A minibinder for the Knr4/Smi1-like protein of Thermobifida fusca

The binder covers a surface of helices, strands and loops on this Knr4/Smi1-like domain-containing protein, where acidic side chains lie among aromatic rings and glycines. All structures and binding effects here come from computational prediction, not from experiments.

Target sequence: MGRSDSAPFDPEWFTKELMERGIATPEQITGCTPEEVAEVLAEKKDVSVPQAYVDFLRCAGRSAGSLFQGSDIHYPDCLGINAYAEEFARDDDPGLTTEGRFFFYVHQGYAFYFFEHGKDGVWSYVEGDGEPRKYAATFVEFLSSQLDNATRTARR

Starting binder, 91 residues: MPRRPGETAAEYRRRLRAEHRELIAERADESVAEARALGLDDEETKAAAFEFFLDNLPPEERERMGLPSNSVDVDSPEYRYFVQIGRERGL

Backbone model:
């Protein structure tokens, strides 16, 4: 008897966290349409992504307030991330390989976050790393970390 | 740093990366120079000073240098990038 240890994405939880942390008003949380989600996934059809990422796109794929300010994760800016990662790997940093990987988030052109085909984990690569590193065990854990980072302000 | 008119997303990402690398390297070089001026030139002291600098950057300066606008998580990819550039510059 097997158990899934994947955490499903809960839009009520995520929107509550954004609002309670002061990251977003309700009007600033906007999702992708099914057609927009399909367009995002079509950027790399040979790589399956976690269902939690698809559900996130439907909930907050166009905007999540200030959560990802300065980064490319929201539609339509996320279009072209996989192509950029391929150019980066080819031209700038051969330590990154792109086969079997779906790049969903780039911070400021230098930090890449991606899924491996059919797996739940989130991996990261920054220019010069030499090899990717696991960032989070699931996409929901990645979101929790990003929420914590976004609300961690200097209080001292 | 805003995207320029007519700039593609890929061109913008490459420009951001180049500019942030330059700013980080400039600050790392300043940190090395400061340590030398104070006679604190050993590798451990210089590394600790740069990490303290990163941990205490004001939010607007953090954003300008390409870090997240909140406190730096030492396990984050963004922090790792800064540490790598610092090491390239002698920290």

The binder docks mainly through its first and fourth helices. Each round makes swaps in the incumbent, the best design so far, and is judged against it.

Is predicted binding diminished in the R13->K + R21->E + R80->G variant? Yes, greatly, and the starting design stays. These arginines form salt bridges with target D72, E127 and D129, respectively. The variant cannot be placed reliably, so any explanation is inference: glutamate may repel E127, while glycine removes a side chain and may weaken the fourth helix.

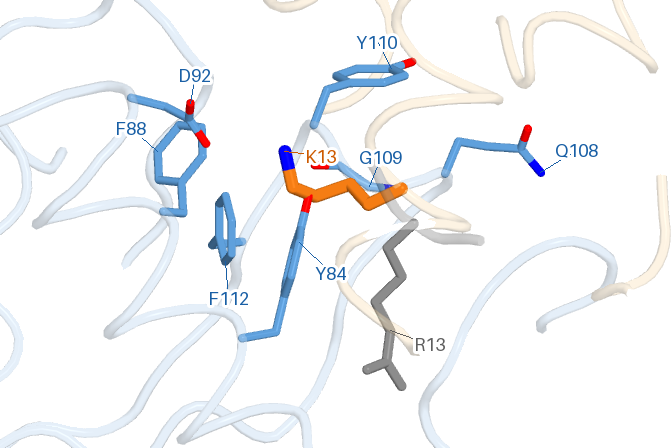
R13->K, laid onto the earlier pose near target Y84, F88 and G109, with the old side chain gray, the new one orange and the target blue. Dashes in these pictures mark polar contacts in a single prediction; only those that persist from model to model count as bonds in the text.

Is modelled binding lower or higher after R17->D + N70->S + F82->Y? Far lower, with no dependable pose, so the swaps are dropped. Binder R17 lies against target F88, G109 and Y110 and pairs with D92, whereas the other two positions make lesser contacts. A short acid facing D92 is the likeliest culprit.

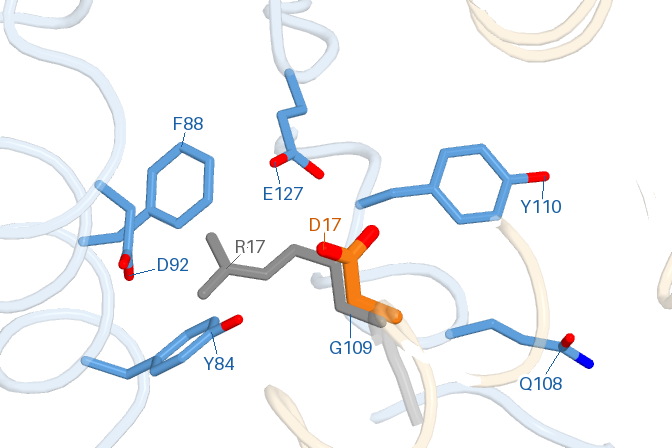
R17->D beside target F88, D92, G109 and Y110.

Might the L16->A + R17->N + D73->N + P77->E variant be expected to bind more poorly? Yes, far more poorly, and it is discarded. Its docking is too uncertain to read. Asparagine lacks the reach and charge of binder R17, but the swaps also replace L16, which rests on target Q108, and P77, which rests on target Y113, S124 and Y135.

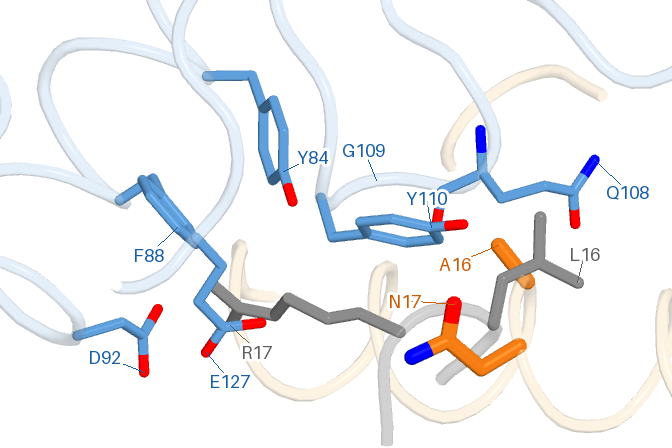
R17->N + L16->A near target F88, D92, Q108 and Y110.

What would you expect if A10->S + R13->H were applied? Expect stronger binding; this becomes the incumbent. On the first helix, serine turns a glancing contact into a hydrogen bond with target E87. Histidine trades the salt bridge to target D72 for a hydrogen bond and nestles among Y84, V106 and G109. A compact polar ring may fit this spot better, although the two swaps share the credit.

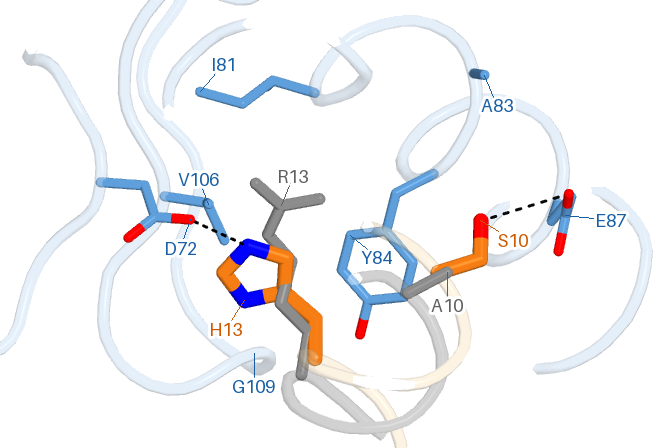
R13->H + A10->S among target D72, Y84, E87, V106 and G109.

Would you expect R14->L + N70->V to loosen the binder's hold? Yes, the predicted hold loosens sharply, and the incumbent stays. Leucine touches target Y84 but gives up the salt bridges from binder R14 to target D91 and D92. Valine, in a loop, loses a hydrogen bond to the backbone of target R152. Nonpolar contact seems a poor substitute for these polar links.

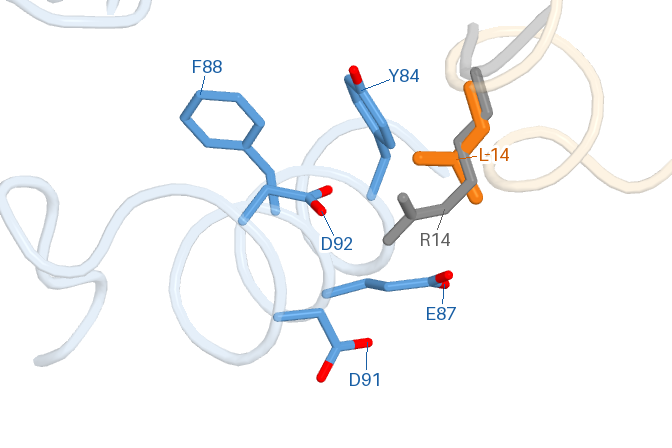
R14->L beside target Y84, E87, D91 and D92.

Is computed binding diminished in the E78->A + Y81->R + Q84->N variant? No, it is enhanced, and all three fourth-helix swaps carry forward. Arginine keeps the tyrosine's contact with target Y110 and replaces its hydrogen bond to E127 with a salt bridge. Where glutamine only grazed the target, asparagine hydrogen-bonds to the E127 backbone and to D129. Alanine loses a hydrogen bond to target H107 but removes a negative charge near an acidic surface, which may also help.

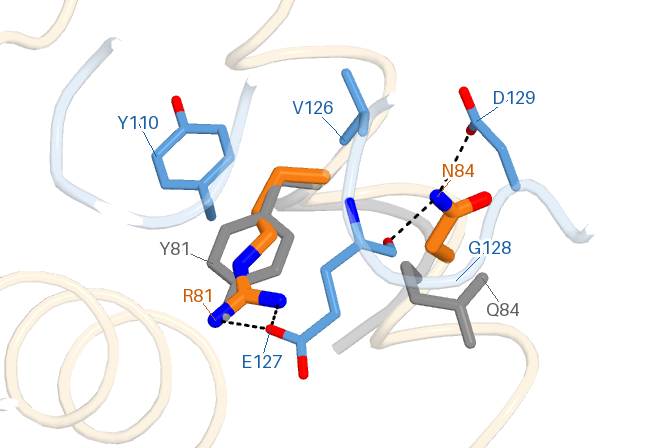
Y81->R + Q84->N against target Y110 and the V126 to D129 stretch.

Is predicted binding lower or higher after R3->Y + Y12->W + R81->N + N84->D? Lower, so none is kept. Binder position 3 loses its salt bridges to target D72 and D77, position 81 loses its bridge to E127, and aspartate at 84 no longer bonds to the E127 to D129 loop. Tryptophan adds contact with target S71 and D72, apparently too little to offset a more negative binder.

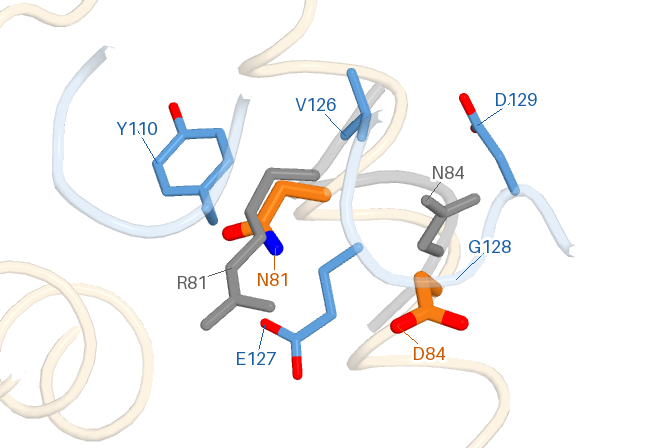
R81->N + N84->D near target Y110, E127 and D129.

Might Y12->R + L16->M be expected to bind more poorly? No, binding should be similar, and the incumbent stands. The new arginine pairs with target D72, but binder R3 loses its own bridge to that acid, so the partner seems merely to change. Methionine leans on target Q108 as leucine did.

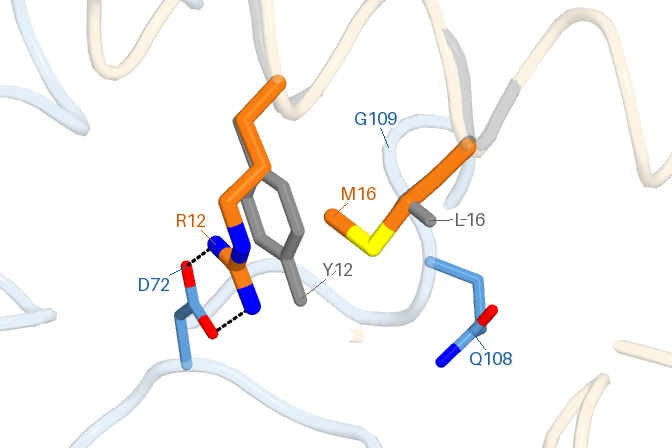
L16->M + Y12->R beside target D72, Q108 and G109.

What would you expect from R80->F + N84->W? Expect roughly unchanged binding, which leaves the incumbent in place. Binder R80 bonds to target S124 and D129 but sits close to the like charge of R133. Both new rings give up polar bonds and instead lie along the target's V126 to D129 stretch. Broad surface contact, perhaps with relief from that repulsion, may make up the difference.

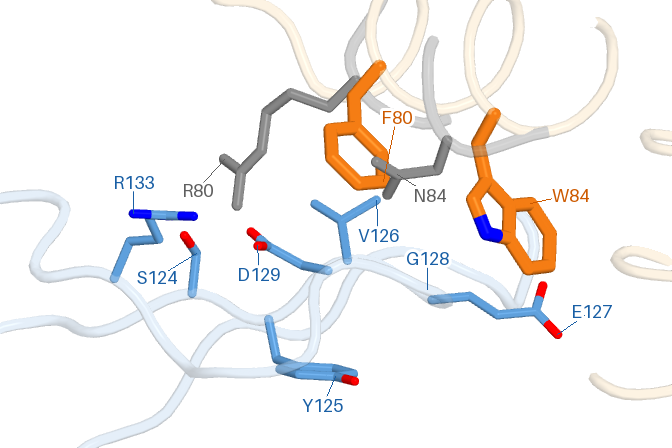
R80->F + N84->W over target V126, E127, G128, D129 and R133.

Would you expect R64->K + N84->H to loosen the hold? No, the modelled hold is about the same, and neither swap is adopted. Histidine loses the bond to the backbone of target E127 but still touches G128 and hydrogen-bonds to D129. Lysine, like the arginine before it, only brushes target Q108.

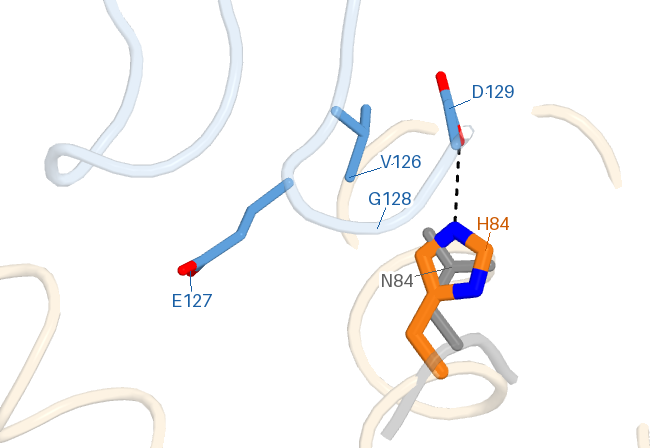
N84->H beside target E127, G128 and D129.

Is predicted binding diminished in the R17->V + M65->T + P77->R variant? Yes, severely, and it is set aside. Valine reaches only target G109, losing the arginine's salt bridges to D92 and E127 and its contacts with Y84, F88 and Y110. Threonine loses only a faint contact. The new arginine at 77 bonds to target S124 and D129, though near R133, and does not appear to compensate.

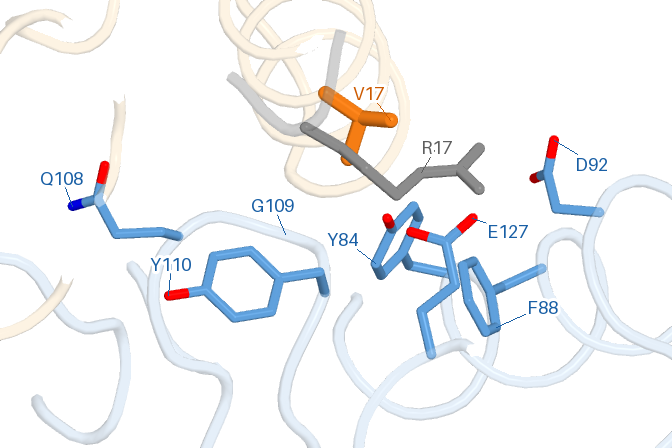
R17->V among target Y84, F88, D92, G109, Y110 and E127.

Is computed binding lower or higher after A9->E + L16->W + R80->S? Much lower, with no trustworthy placement, so the incumbent remains. Serine probably offers neither the salt bridge of binder R80 nor the surface of phenylalanine. Added acid near target L79 and G80, or added bulk against Q108, could also contribute.

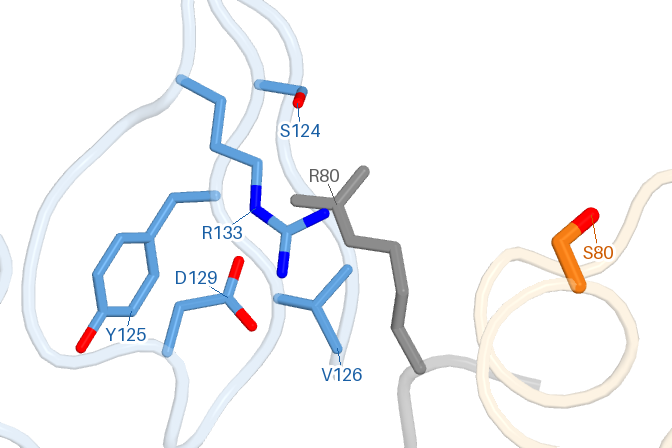
R80->S, laid onto the earlier pose near target S124, V126, D129 and R133.

Might A9->Q + L16->I + R21->S be expected to bind more poorly? Yes, poorer binding is expected, and it is rejected. The binder shifts, with glutamine now hydrogen-bonding to target S71 and D72, while binder R3 and H13 lose their bonds to D72. Isoleucine leaves target Q108, and serine holds E127 by a hydrogen bond instead of a salt bridge. The new bonds seem to come at the expense of established ones.

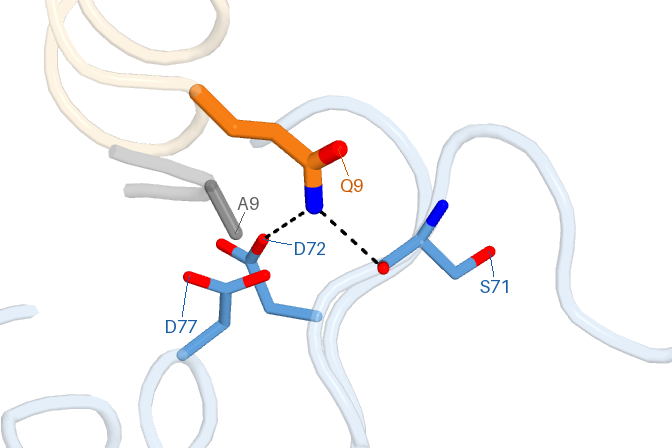
A9->Q near target S71, D72 and D77, with the old binder laid onto the new pose.

What would you expect from H20->S + N56->E + E63->R + M65->H? Expect stronger binding; all four enter the incumbent. The contacts do not readily explain it. Serine gives up a hydrogen bond to target Y110, positions 56 and 63 make no lasting target contact, and 65 still only skims Q108. Binder R3, A9 and R17 gain contact with target D77, G80 and E127, respectively, so the first helix may settle more snugly.

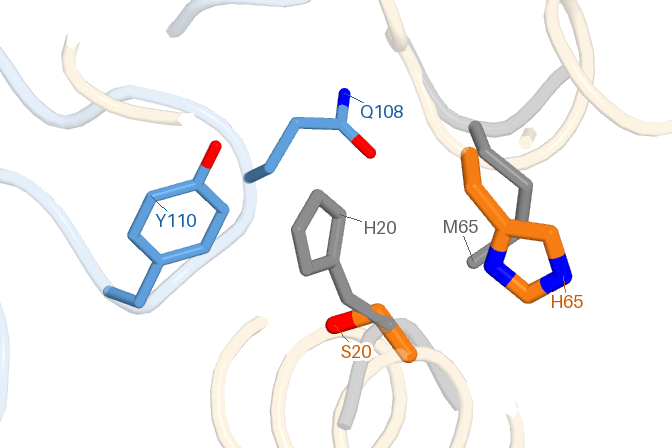
H20->S + M65->H near target Q108 and Y110.

Would you expect A9->V + R14->K + R80->M + N84->A to loosen the hold? Yes, it loosens in the prediction, and the swaps are not kept. Valine still meets target G80, but lysine pairs only with E87, where arginine also reached D91 and D92. Methionine rests on target V126 and R133 without bonding to S124 or D129, and alanine leaves the neighboring loop altogether. Binder R3 also loses its grip, so the cost is probably spread out.

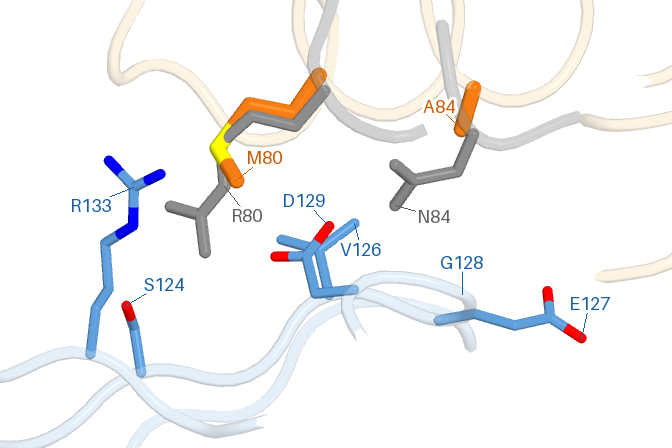
R80->M + N84->A beside target S124, V126, D129 and R133.

Is modelled binding diminished in the H13->S + R14->W + L16->Y + R17->Q variant? Yes, diminished, and the incumbent holds. Serine keeps the hydrogen bond to target D72 but leaves V106 and G109. Tryptophan spreads over target Y84, E87 and F88, tyrosine bonds to Q108, and glutamine bonds to D92. The salt bridges from binder positions 14 and 17 are gone, however, and neutral contacts seem unable to replace them.

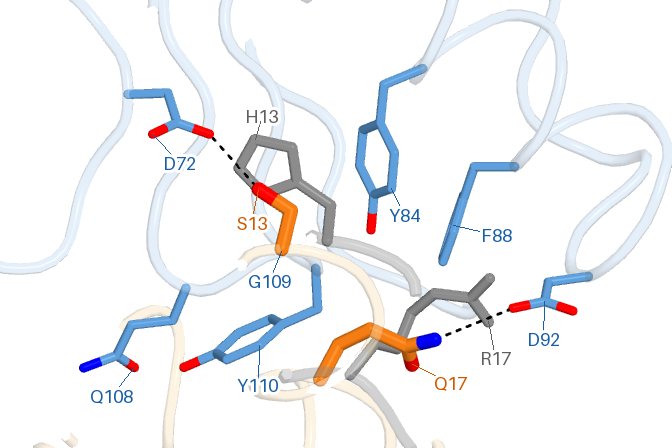
R17->Q + H13->S among target D72, Y84, D92 and G109.

The best design overall combines A10->S + R13->H + H20->S + N56->E + E63->R + M65->H + E78->A + Y81->R + Q84->N. It is predicted to bind far better than the start, with a confidently modelled interface.

Final binder: MPRRPGETASEYHRRLRAESRELIAERADESVAEARALGLDDEETKAAAFEFFLDELPPEERRRHGLPSNSVDVDSPAYRRFVNIGRERGL

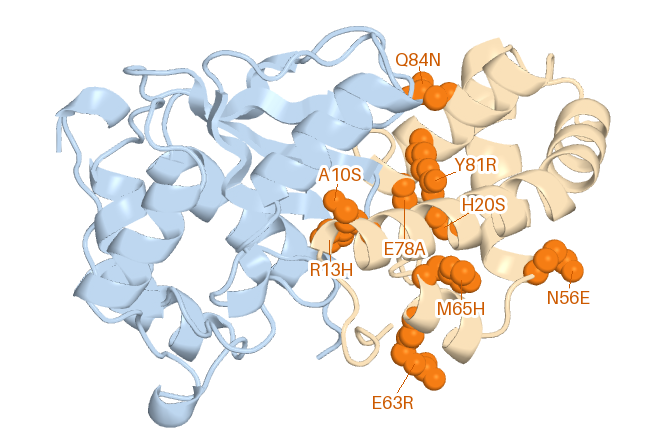
The whole final complex, with the target pale blue, the binder pale orange and the changed side chains as orange spheres.

What does this target want from a binder? Since swaps always come in groups, single preferences are inferences, but the predictions favor long, positive side chains facing its acids. Binder R17 looks central, lying against target F88 and Y110 while pairing with D92 and E127, and R14 spans target E87, D91 and D92. Every variant replacing either fares worse. Binder R3 adds links to target D72 and D77, and R21 and R81 to E127.

Between these charges, the predictions favor close fit: binder alanine at 9, serine at 10, histidine at 13, and leucine or methionine at 16. The target's V126 to D129 stretch accepts arginine at binder position 80 with asparagine or histidine at 84, or aromatic rings at both. The predictions disfavor tiny side chains at 80, new acids at the interface, and added bulk or hydrogen bonds that cost the first helix its salt bridges.